# Antibody Fv substitutions against ribonuclease H

The target is ribonuclease H from a Megaviridae environmental sample, possibly a single domain of it: MSEKIIVFCDGSSLNNNSKKELRSGGIGVFFGDNDSRNISEEITLEKITNQVAELLACIKALYILKNENFKGLIYLYTDSSYVINSMVSYCKKWEKNGWKKEDNNEIENKELMKELYNLTKSMKIIYKHVKAHKEPPENKSSDEYKIWYGNYCADGLATAASKKSSKKK

Starting Fv, numbered sequentially along each chain: VH: QVQLVQSGAEVKKPGSSVKVSCKASGYNVNLYNFHWVRQAPGQGLEWMGWIFPILGETQYNEKFKGRVTITADKSTSTAYMELSSLRSEDTAVYYCARTQNGRFYWGQGTTVTVSS VL: DIQMTQSPSSLSASVGDRVTITCKASQNIKNKLAWYQQKPGKAPKSLISSATTLQSGVPSRFSGSGSGTDFTLTISSLQPEDFATYFCQQLKSLNYTFGQGTKVEIK

Modelled complex:
Amino acid sequence: MSEKIIVFCDGSSLNNNSKKELRSGGIGVFFGDNDSRNISEEITLEKITNQVAELLACIKALYILKNENFKGLIYLYTDSSYVINSMVSYCKKWEKNGWKKEDNNEIENKELMKELYNLTKSMKIIYKHVKAHKEPPENKSSDEYKIWYGNYCADGLATAASKKSSKKK
Amino acid sequence: QVQLVQSGAEVKKPGSSVKVSCKASGYNVNLYNFHWVRQAPGQGLEWMGWIFPILGETQYNEKFKGRVTITADKSTSTAYMELSSLRSEDTAVYYCARTQNGRFYWGQGTTVTVSS
Amino acid sequence: DIQMTQSPSSLSASVGDRVTITCKASQNIKNKLAWYQQKPGKAPKSLISSATTLQSGVPSRFSGSGSGTDFTLTISSLQPEDFATYFCQQLKSLNYTFGQGTKVEIK
């Protein structure tokens, strides 16, 4: 019988407009309270967007599970409709078209899209959307609360990572 | 946990080029910046540039722009630094490093000696 | 570029002494500062990240403090293996500038 796991991914970026300052982003990956696989990491690139941080969070989460040789079903929760729509719909079409849009325009974040899509195809993943910044459900024993809590923690891990890079004046 | 293993020492003549390699161990190494830093004899540390391998994105210290090229081979988890138009002032130990959690994890260093 | 100035450039101390090394940034770098130890012929070793966070495996006699522009590395009771050169590094912006180093020598 295949094992199941739930993971929550979130990415953030902060606006650092100085020519000499690096843009910073935060990666949050939450497997559970005190789980050693949890990630709170700063990412530094010349240009970083929320979308890049969101893609990287998912990629890093799946690499942890791949490194553990996890063979079961993965429920990957994200508040990113961008990630979900890309992995569920757009990447399938893009792969069939040789990774080009029909109008020959480049696919945004193509290299990260390819990486996440190849992981998605090689593993048993169900992408789940979670609404960002909701009030917690009242019943703390409910599945709805556990999903809310997981996203809350992933957001906290991502935000903490990016604020460490840009918090003070 | 992450190990960075660099290529061996090199002796070069002025005007030539050197290419130093840095192989990283681990499963997700292409998702982190690889940095190159040098240290001339008796001198401090000087950052040269980085590459983020999965994107191929690079940044260079302007002092070295035009002479340094940093590349990566994702399939072998190896980063490269090539420095051209070598001068005697380029004699140094060249380190690769990886940023994680607000600090560098360092390779063992590669000594490059430029002499006529 | 953000300049990093260490003080002192060298010092002599005895085993058991309290040693203090300072690092001043030319601009506010928040907590984006790391401290390294380097012994002759060896690569630098990370001691402190984010100004105050002690790295795994580093003895508790090492501590970091400060934020903004003024930072301090303290060795509370110097040991024989602590004779080395110490560097600070800013990680806020490009060039990731290092201090010039502080050589800690045996008295």
């Amino acid at each position: 019988m295949s094992e199941k796991i739930i993971v929550f991914c979130d990415g953030s970026s902060l606006n650092n407009n100085s020519k000499k300052e690096l843009r910073s982003g935060g990666i949050g990956v939450f497997f559970g309270d005190n789980d050693s696989r949890n990630i709170s990491e700063e990412i530094t690139l010349e240009k970083i967007t929320n979308q890049v941080a969101e893609l990287l969070a998912c990629i890093k989460a799946l690499y942890i599970l791949k490194n553990e040789n996890f063979k079961g079903l993965i429920y990957l929760y994200t508040d990113s409709s961008y990630v979900i729509n890309s992995m569920v719909s757009y990447c399938k079409k893009w792969e069939k078209n040789g990774w080009k849009k029909e109008d020959n325009n480049e696919i945004e974040n193509k290299e990260l899209m390819k990486e996440l899509y190849n992981l998605t195809k090689s593993m048993k993943i169900i992408y789940k959307h979670v609404k960002a910044h909701k009030e917690p459900p009242e019943n703390k024993s409910s599945d709805e609360y556990k999903i809310w809590y997981g996203n809350y923690c992933a957001d906290g891990l991502a935000t903490a990572a990016s604020k460490k890079s840009s918090k003070k004046k | 946990q992450v190990q960075l293993v660099q290529s061996g020492a090199e002796v070069k003549k002025p005007g030539s080029s050197v290419k130093v390699s840095c192989k990283a161990s681990g499963y997700n190494v292409n998702l982190y910046n690889f940095h190159w830093v040098r240290q001339a004899p008796g001198q401090g540390l000087e950052w040269m540039g980085w590459i983020f391998p999965i994107l191929g994105e690079t940044q260079y210290n302007e002092k070295f722009k035009g002479r340094v090229t940093i590349t990566a081979d994702k399939s072998t988890s190896t980063a490269y630094m090539e420095l051209s138009s070598l001068r005697s002032e380029d004699t140094a130990v060249y380190y690769c490093a990886r940023t994680q959690n607000g600090r560098f994890y360092w390779g063992q260093g590669t000594t490059v000696t430029v002499s006529s | 570029d953000i300049q990093m100035t260490q003080s002192p450039s060298s010092l002599s101390a005895s085993v058991g002494d309290r040693v203090t090394i300072t690092c001043k940034a030319s601009q506010n770098i928040k907590n984006k500062l790391a401290w390294y130890q380097q012994k002759p012929g060896k690569a630098p070793k990370s001691l402190i990240s984010s100004a105050t966070t002690l790295q795994s495996g580093v003895p508790s006699r090492f501590s970091g403090s400060g934020s903004g522009t003024d930072f301090t590395l303290t060795i509370s009771s110097l040991q024989p293996e602590d004779f080395a050169t110490y560097f600070c590094q800013q990680l806020k912006s490009l060039n990731y500038t290092f201090g010039q180093g502080t050589k800690v020598e045996i008295k």

All structures and binding outcomes here are computed by a model, and none is measured.

## Heavy N30F and light L91R

The predicted outcome of heavy N30F with light L91R is essentially no change in target engagement. In CDR-H1, heavy N30 has no stable contact, whereas the phenylalanine rests against target Y63 and E115. Light 91 makes no lasting contact as either residue. Heavy Y32 loses its hydrogen bond to target E41, which may offset the new packing. The starting design stays.

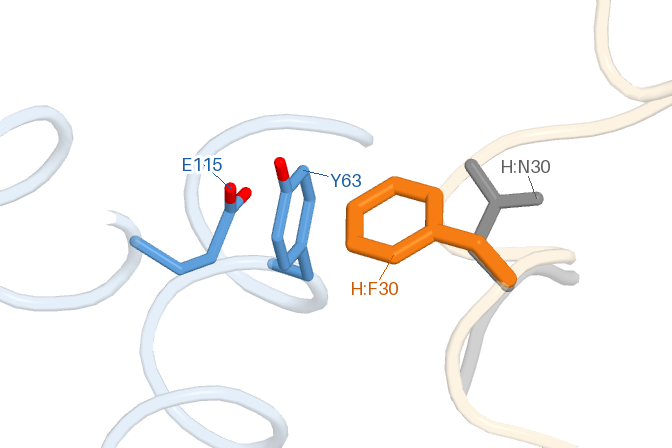
Heavy N30F beside target Y63 and E115, with the old side chain gray, the new one orange and target residues blue. Only one of the repeated predictions is pictured each time, with dashes for its possible hydrogen bonds; the description keeps to bonds found in a majority of the models.

## Heavy Y27V and light S93G

Bearing heavy Y27V and light S93G, the binder is predicted to bind about as strongly as the starting design. Heavy Y27 lies against target Y63 and N67, while the smaller valine reaches only N67. Light 93 merely grazes the target either way. The pose shifts, trading the salt bridge between light K92 and target E21 for heavy-chain contacts with target K60 and T44. Neither substitution is kept.

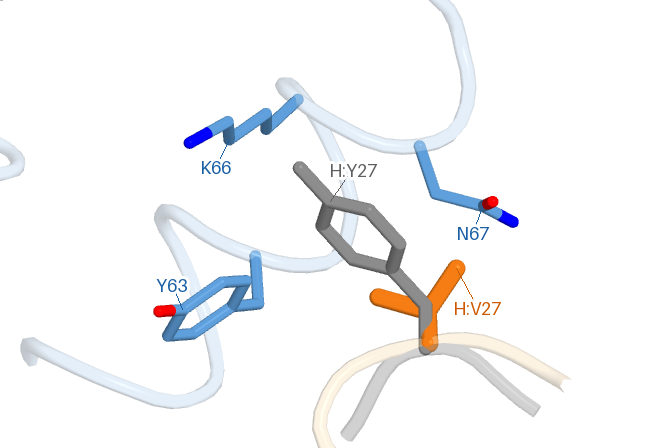
Heavy Y27V with target Y63, K66 and N67.

## Heavy I54R and light N28Q

With heavy I54R and light N28Q, predicted engagement falls sharply, and the model cannot place the binder reliably. Heavy I54 in CDR-H2 normally packs against target L112 and E115, while light N28 has no stable contact. A long, charged arginine probably fits poorly beside the leucine, even with a glutamate nearby. Both substitutions are dropped.

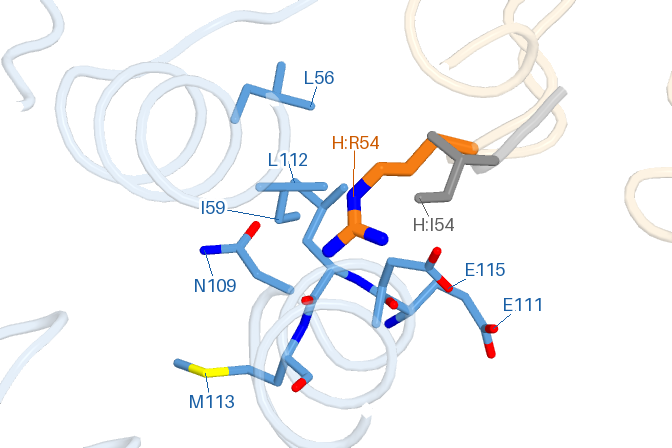
Heavy I54R, overlaid on the earlier pose, near target L56, I59, L112 and E115.

## Heavy E57P and light S93G

Predicted binding strength with heavy E57P and light S93G is lower than for the starting design. Despite lying near a like charge, heavy E57 packs against target L45 and E46 and hydrogen-bonds to the E46 backbone. Proline keeps none of this, and the pose shifts. Light S93G also appears in an earlier neutral variant, so the proline is the likelier cause. The starting design stays.

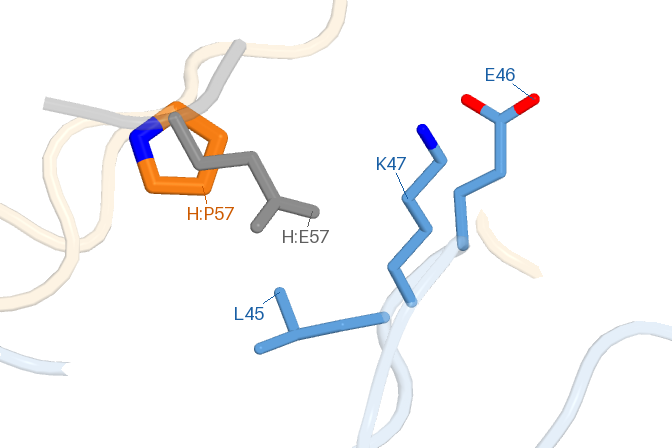
Heavy E57P with target L45, E46 and K47.

## Light K32Q and L94Y

The computed outcome of light K32Q with L94Y is a large loss of engagement, with no dependable pose. Neutral glutamine cannot reproduce the salt bridge from light K32 to target E42. Tyrosine may also crowd the spot where light L94 touches target L22 and bonds backbone to backbone with target K20. The pair is discarded.

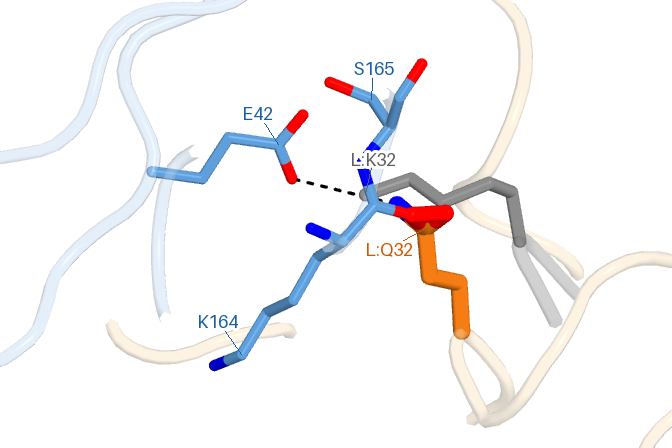
Light K32Q with target E42, K164 and S165.

## Heavy Y27H, Y32L, W50D and T58V

Bearing heavy Y27H, Y32L, W50D and T58V, the binder is expected to bind far less strongly, and its placement is uncertain. Heavy T58 has no stable contact, but the aromatics do: heavy Y27 with target Y63 and N67, heavy Y32 with target E41, and heavy W50 with target L45. Leucine cannot supply the tyrosine's hydrogen bond, and aspartate puts a charge by a hydrophobic side chain. Either could matter, and nothing is kept.

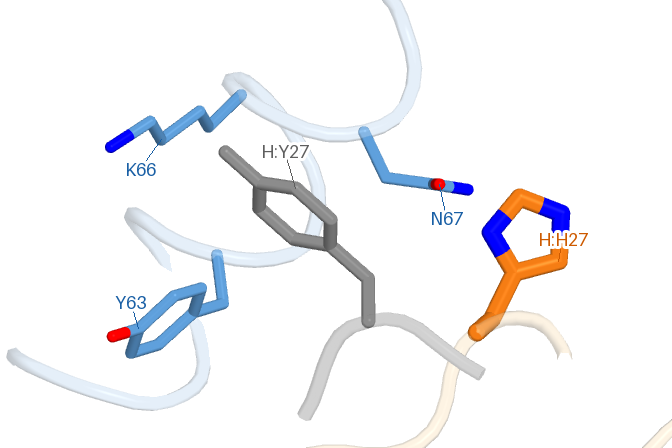
Heavy Y27H, overlaid on the earlier pose, with target Y63, K66 and N67.

## Heavy N30F and G56K, light K32R and K92N

With heavy N30F and G56K plus light K32R and K92N, predicted engagement intensifies. Two heavy positions without stable contacts acquire them: heavy F30 packs against target E115, and heavy K56 forms a salt bridge with target E111. Light R32 and N92 give up the lysines' salt bridges to target E42 and E21, respectively, and both hydrogen-bond to the backbone of target L22.

Complementary charge and backbone anchoring plausibly help, although no single substitution can be credited. All four carry forward in the best design so far.

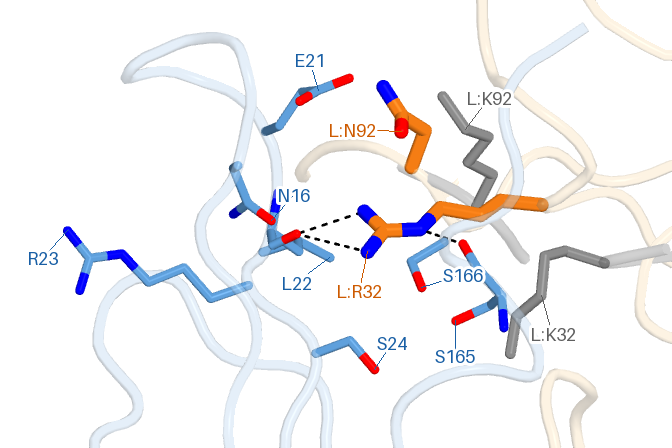
Light K32R and K92N near target E21, L22, R23 and S165.

## Heavy F30R, light N31Y, N92Y and S93W

Predicted binding strength with heavy F30R and light N31Y, N92Y and S93W is lower than for the best design so far. Heavy R30 replaces packing with a salt bridge to target E115 and a hydrogen bond to target Y63. Light Y92 adds a hydrogen bond to target E21, light W93 presses against target K20 and E21, and light Y31 finds no stable partner.

Elsewhere, heavy Y32 loses its bond to target E41, and heavy I54 leaves target L56 and I59. The local gains may come at the expense of overall fit. The variant is set aside.

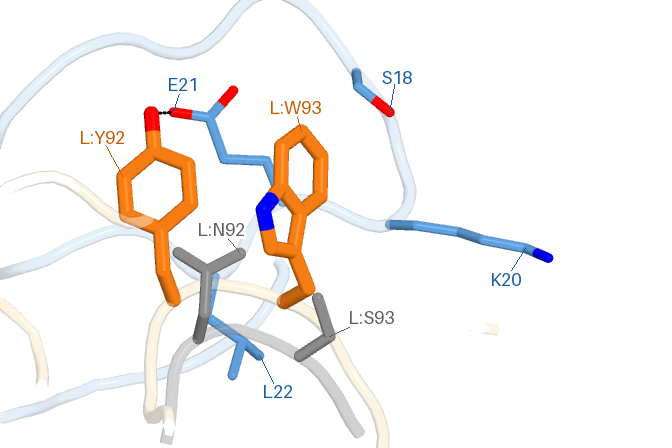
Light N92Y and S93W with target S18, K20, E21 and L22.

## Heavy Q100L and light S50M

The modelled outcome of heavy Q100L with light S50M is little change in engagement. Heavy 100 in CDR-H3 has no stable contact before or after. Unlike the serine, light M50 reaches target K164 and S165, but covering these polar residues with methionine apparently adds little. Neither substitution is kept.

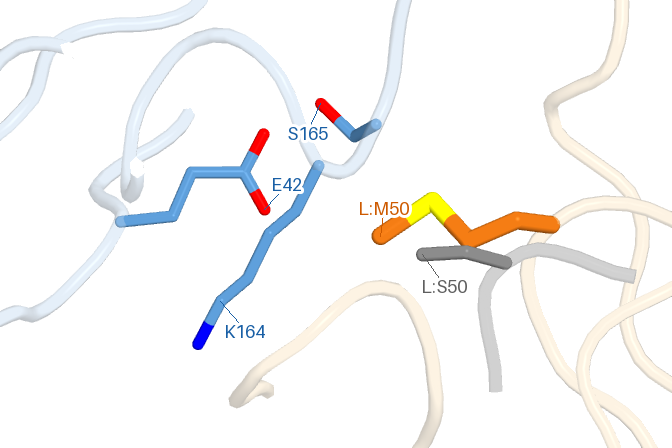
Light S50M with target E42, K164 and S165.

## Heavy F30V and light N92K

Bearing heavy F30V and light N92K, the binder is predicted to bind much less strongly, with no trustworthy pose. Valine may be too short to replace heavy F30 against target E115, and lysine could disturb the backbone bond from light 92 to target L22. However, the starting design docks with light K92 and no contact at heavy 30, so the contacts do not explain a loss this large. Both are dropped.

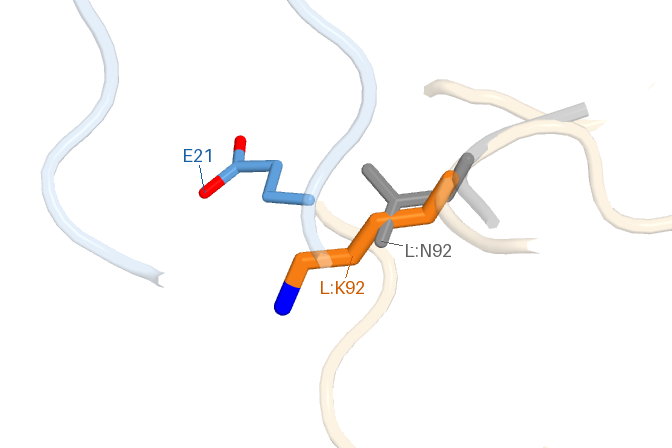
Light N92K beside target E21.

## Heavy F52Q and L55R, light R32H and L94S

With heavy F52Q and L55R plus light R32H and L94S, predicted engagement wanes steeply. Heavy F52 and L55 normally cover target L45 and L112, light R32 bonds to target L22, and light L94 only brushes the surface. The variant docks differently, with heavy Q52 and R55 at target D33, light H32 at target R37 and E68, and light S94 near target N34. Polar replacements probably leave the original leucine patch poorly matched. None is retained.

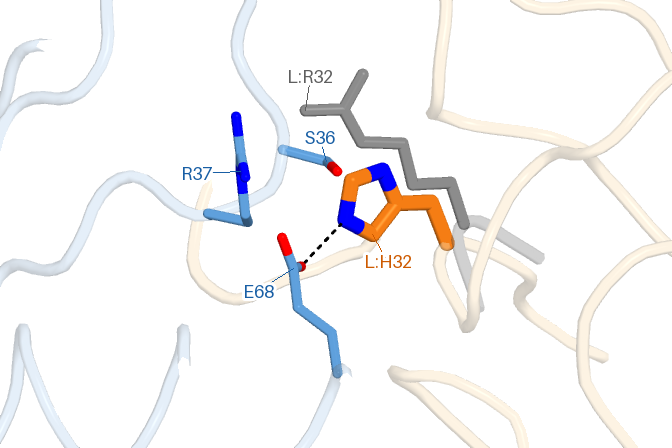
Light R32H, with the old binder overlaid on the new pose, beside target S36, R37 and E68.

## Heavy N33Y, F52W and L55F, light Y96F

Predicted binding strength with heavy N33Y, F52W and L55F plus light Y96F is far below that of the best design so far, and no reliable pose emerges. All three heavy side chains grow, which may overfill the space by target T44, L45 and L112. Light 96, which packs against target L22, loses only a hydroxyl. The variant is discarded.

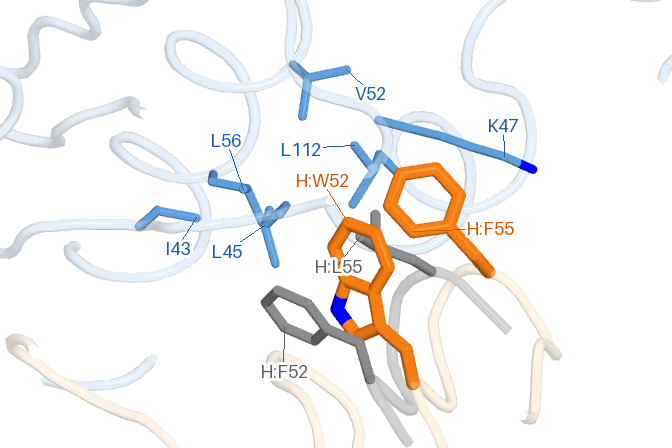
Heavy F52W and L55F near target I43, L45, L56 and L112.

## Heavy N33E and F52L, light N92Y and L94Y

The predicted outcome of heavy N33E and F52L with light N92Y and L94Y is a large loss, leaving the pose unresolved. Heavy 33 gains a charge near target T44 and L45, and heavy 52 loses the ring that covers that leucine. The light tyrosines add bulk around target E21 and L22. Light L94Y appears in an earlier steep loss too, but is never tested alone. Nothing carries forward.

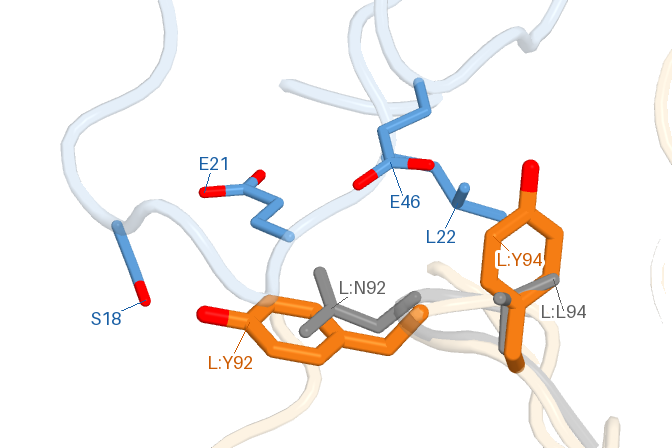
Light N92Y and L94Y with target S18, E21, L22 and E46.

## Heavy N33Q and I54V

Bearing heavy N33Q and I54V, the binder is predicted to bind more strongly. Heavy Q33, like the asparagine, only skims target T44 and L45. Heavy V54 keeps the isoleucine's contacts with target L112 and E115 but no longer reaches target L56 or I59, while heavy F52 gains target I43. The smaller side chain may let CDR-H2 settle better, though the contacts give no clear explanation. Both substitutions join the best design so far.

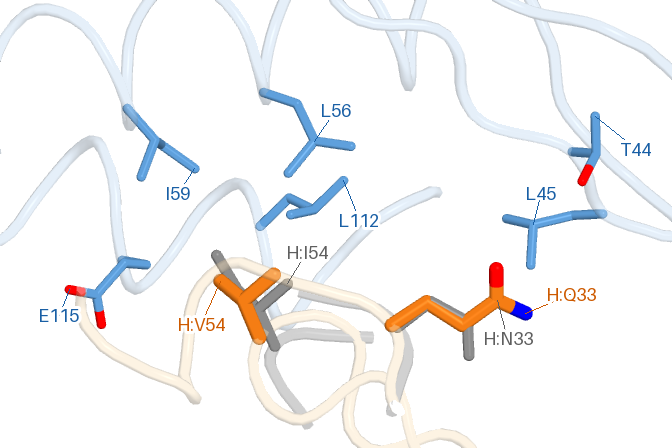
Heavy I54V and N33Q near target T44, L45, L112 and E115.

## Heavy Q33H, L55M and E57S, light R32K

With heavy Q33H, L55M and E57S plus light R32K, predicted engagement drops sharply. Heavy M55 extends the leucine's packing from target L112 to target L45 and V52. Heavy 33 stays marginal, and heavy 57 has no stable contact before or after. Light K32 still touches target S165 but lacks the arginine's salt bridge to target E21 and hydrogen bond to the target L22 backbone. That loss is a plausible cause, though not an isolated one. The variant is dropped.

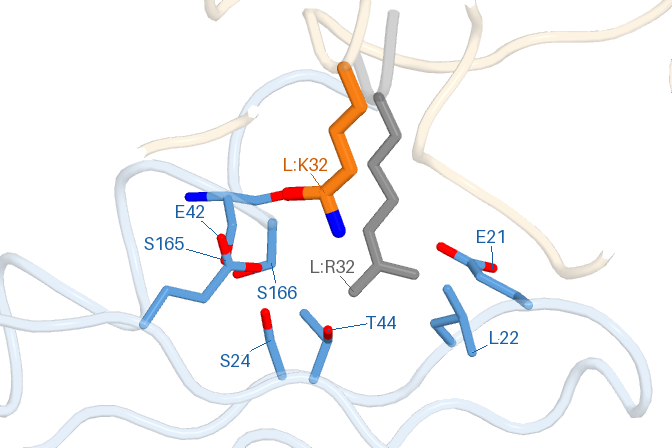
Light R32K near target E21, L22, E42 and S165.

## The final design

The best design overall carries heavy N30F, N33Q, I54V and G56K with light K32R and K92N. It is predicted to bind far better than the starting design, through a confidently modelled interface.

Final sequence: VH: QVQLVQSGAEVKKPGSSVKVSCKASGYNVFLYQFHWVRQAPGQGLEWMGWIFPVLKETQYNEKFKGRVTITADKSTSTAYMELSSLRSEDTAVYYCARTQNGRFYWGQGTTVTVSS VL: DIQMTQSPSSLSASVGDRVTITCKASQNIKNRLAWYQQKPGKAPKSLISSATTLQSGVPSRFSGSGSGTDFTLTISSLQPEDFATYFCQQLNSLNYTFGQGTKVEIK

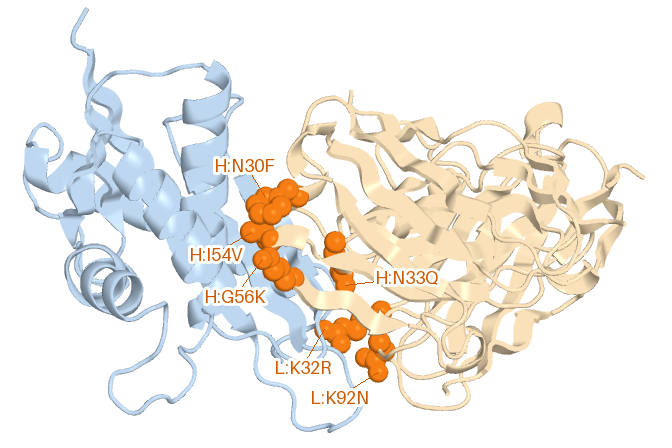
The final complex, with the target pale blue, the binder pale orange and side chains that differ from the start as orange spheres.

## What the target wants from a binder

The predictions favor a closely fitted hydrophobic CDR-H2, with aromatic heavy W50 and F52 on target L45 and modest aliphatic heavy V54 and L55 on target L112. Beside them, positive heavy K56 and framework K74 pair with target E111 and E115. Heavy F30 and L31 cover target Y63, and heavy Y32 supplies a hydrogen bond to target E41.

On the light chain, the predictions favor R32 and N92 bonding to the backbone of target L22, with light Y96 against its side chain. Positive light K30 and R32 complement target E21.

They disfavor variants that put charge or extra bulk on the leucine patch, proline at heavy 57, tyrosine at light 94, or a replacement for light R32. Because substitutions are always tested in groups, these preferences are inferences, and added contacts do not guarantee stronger predicted binding.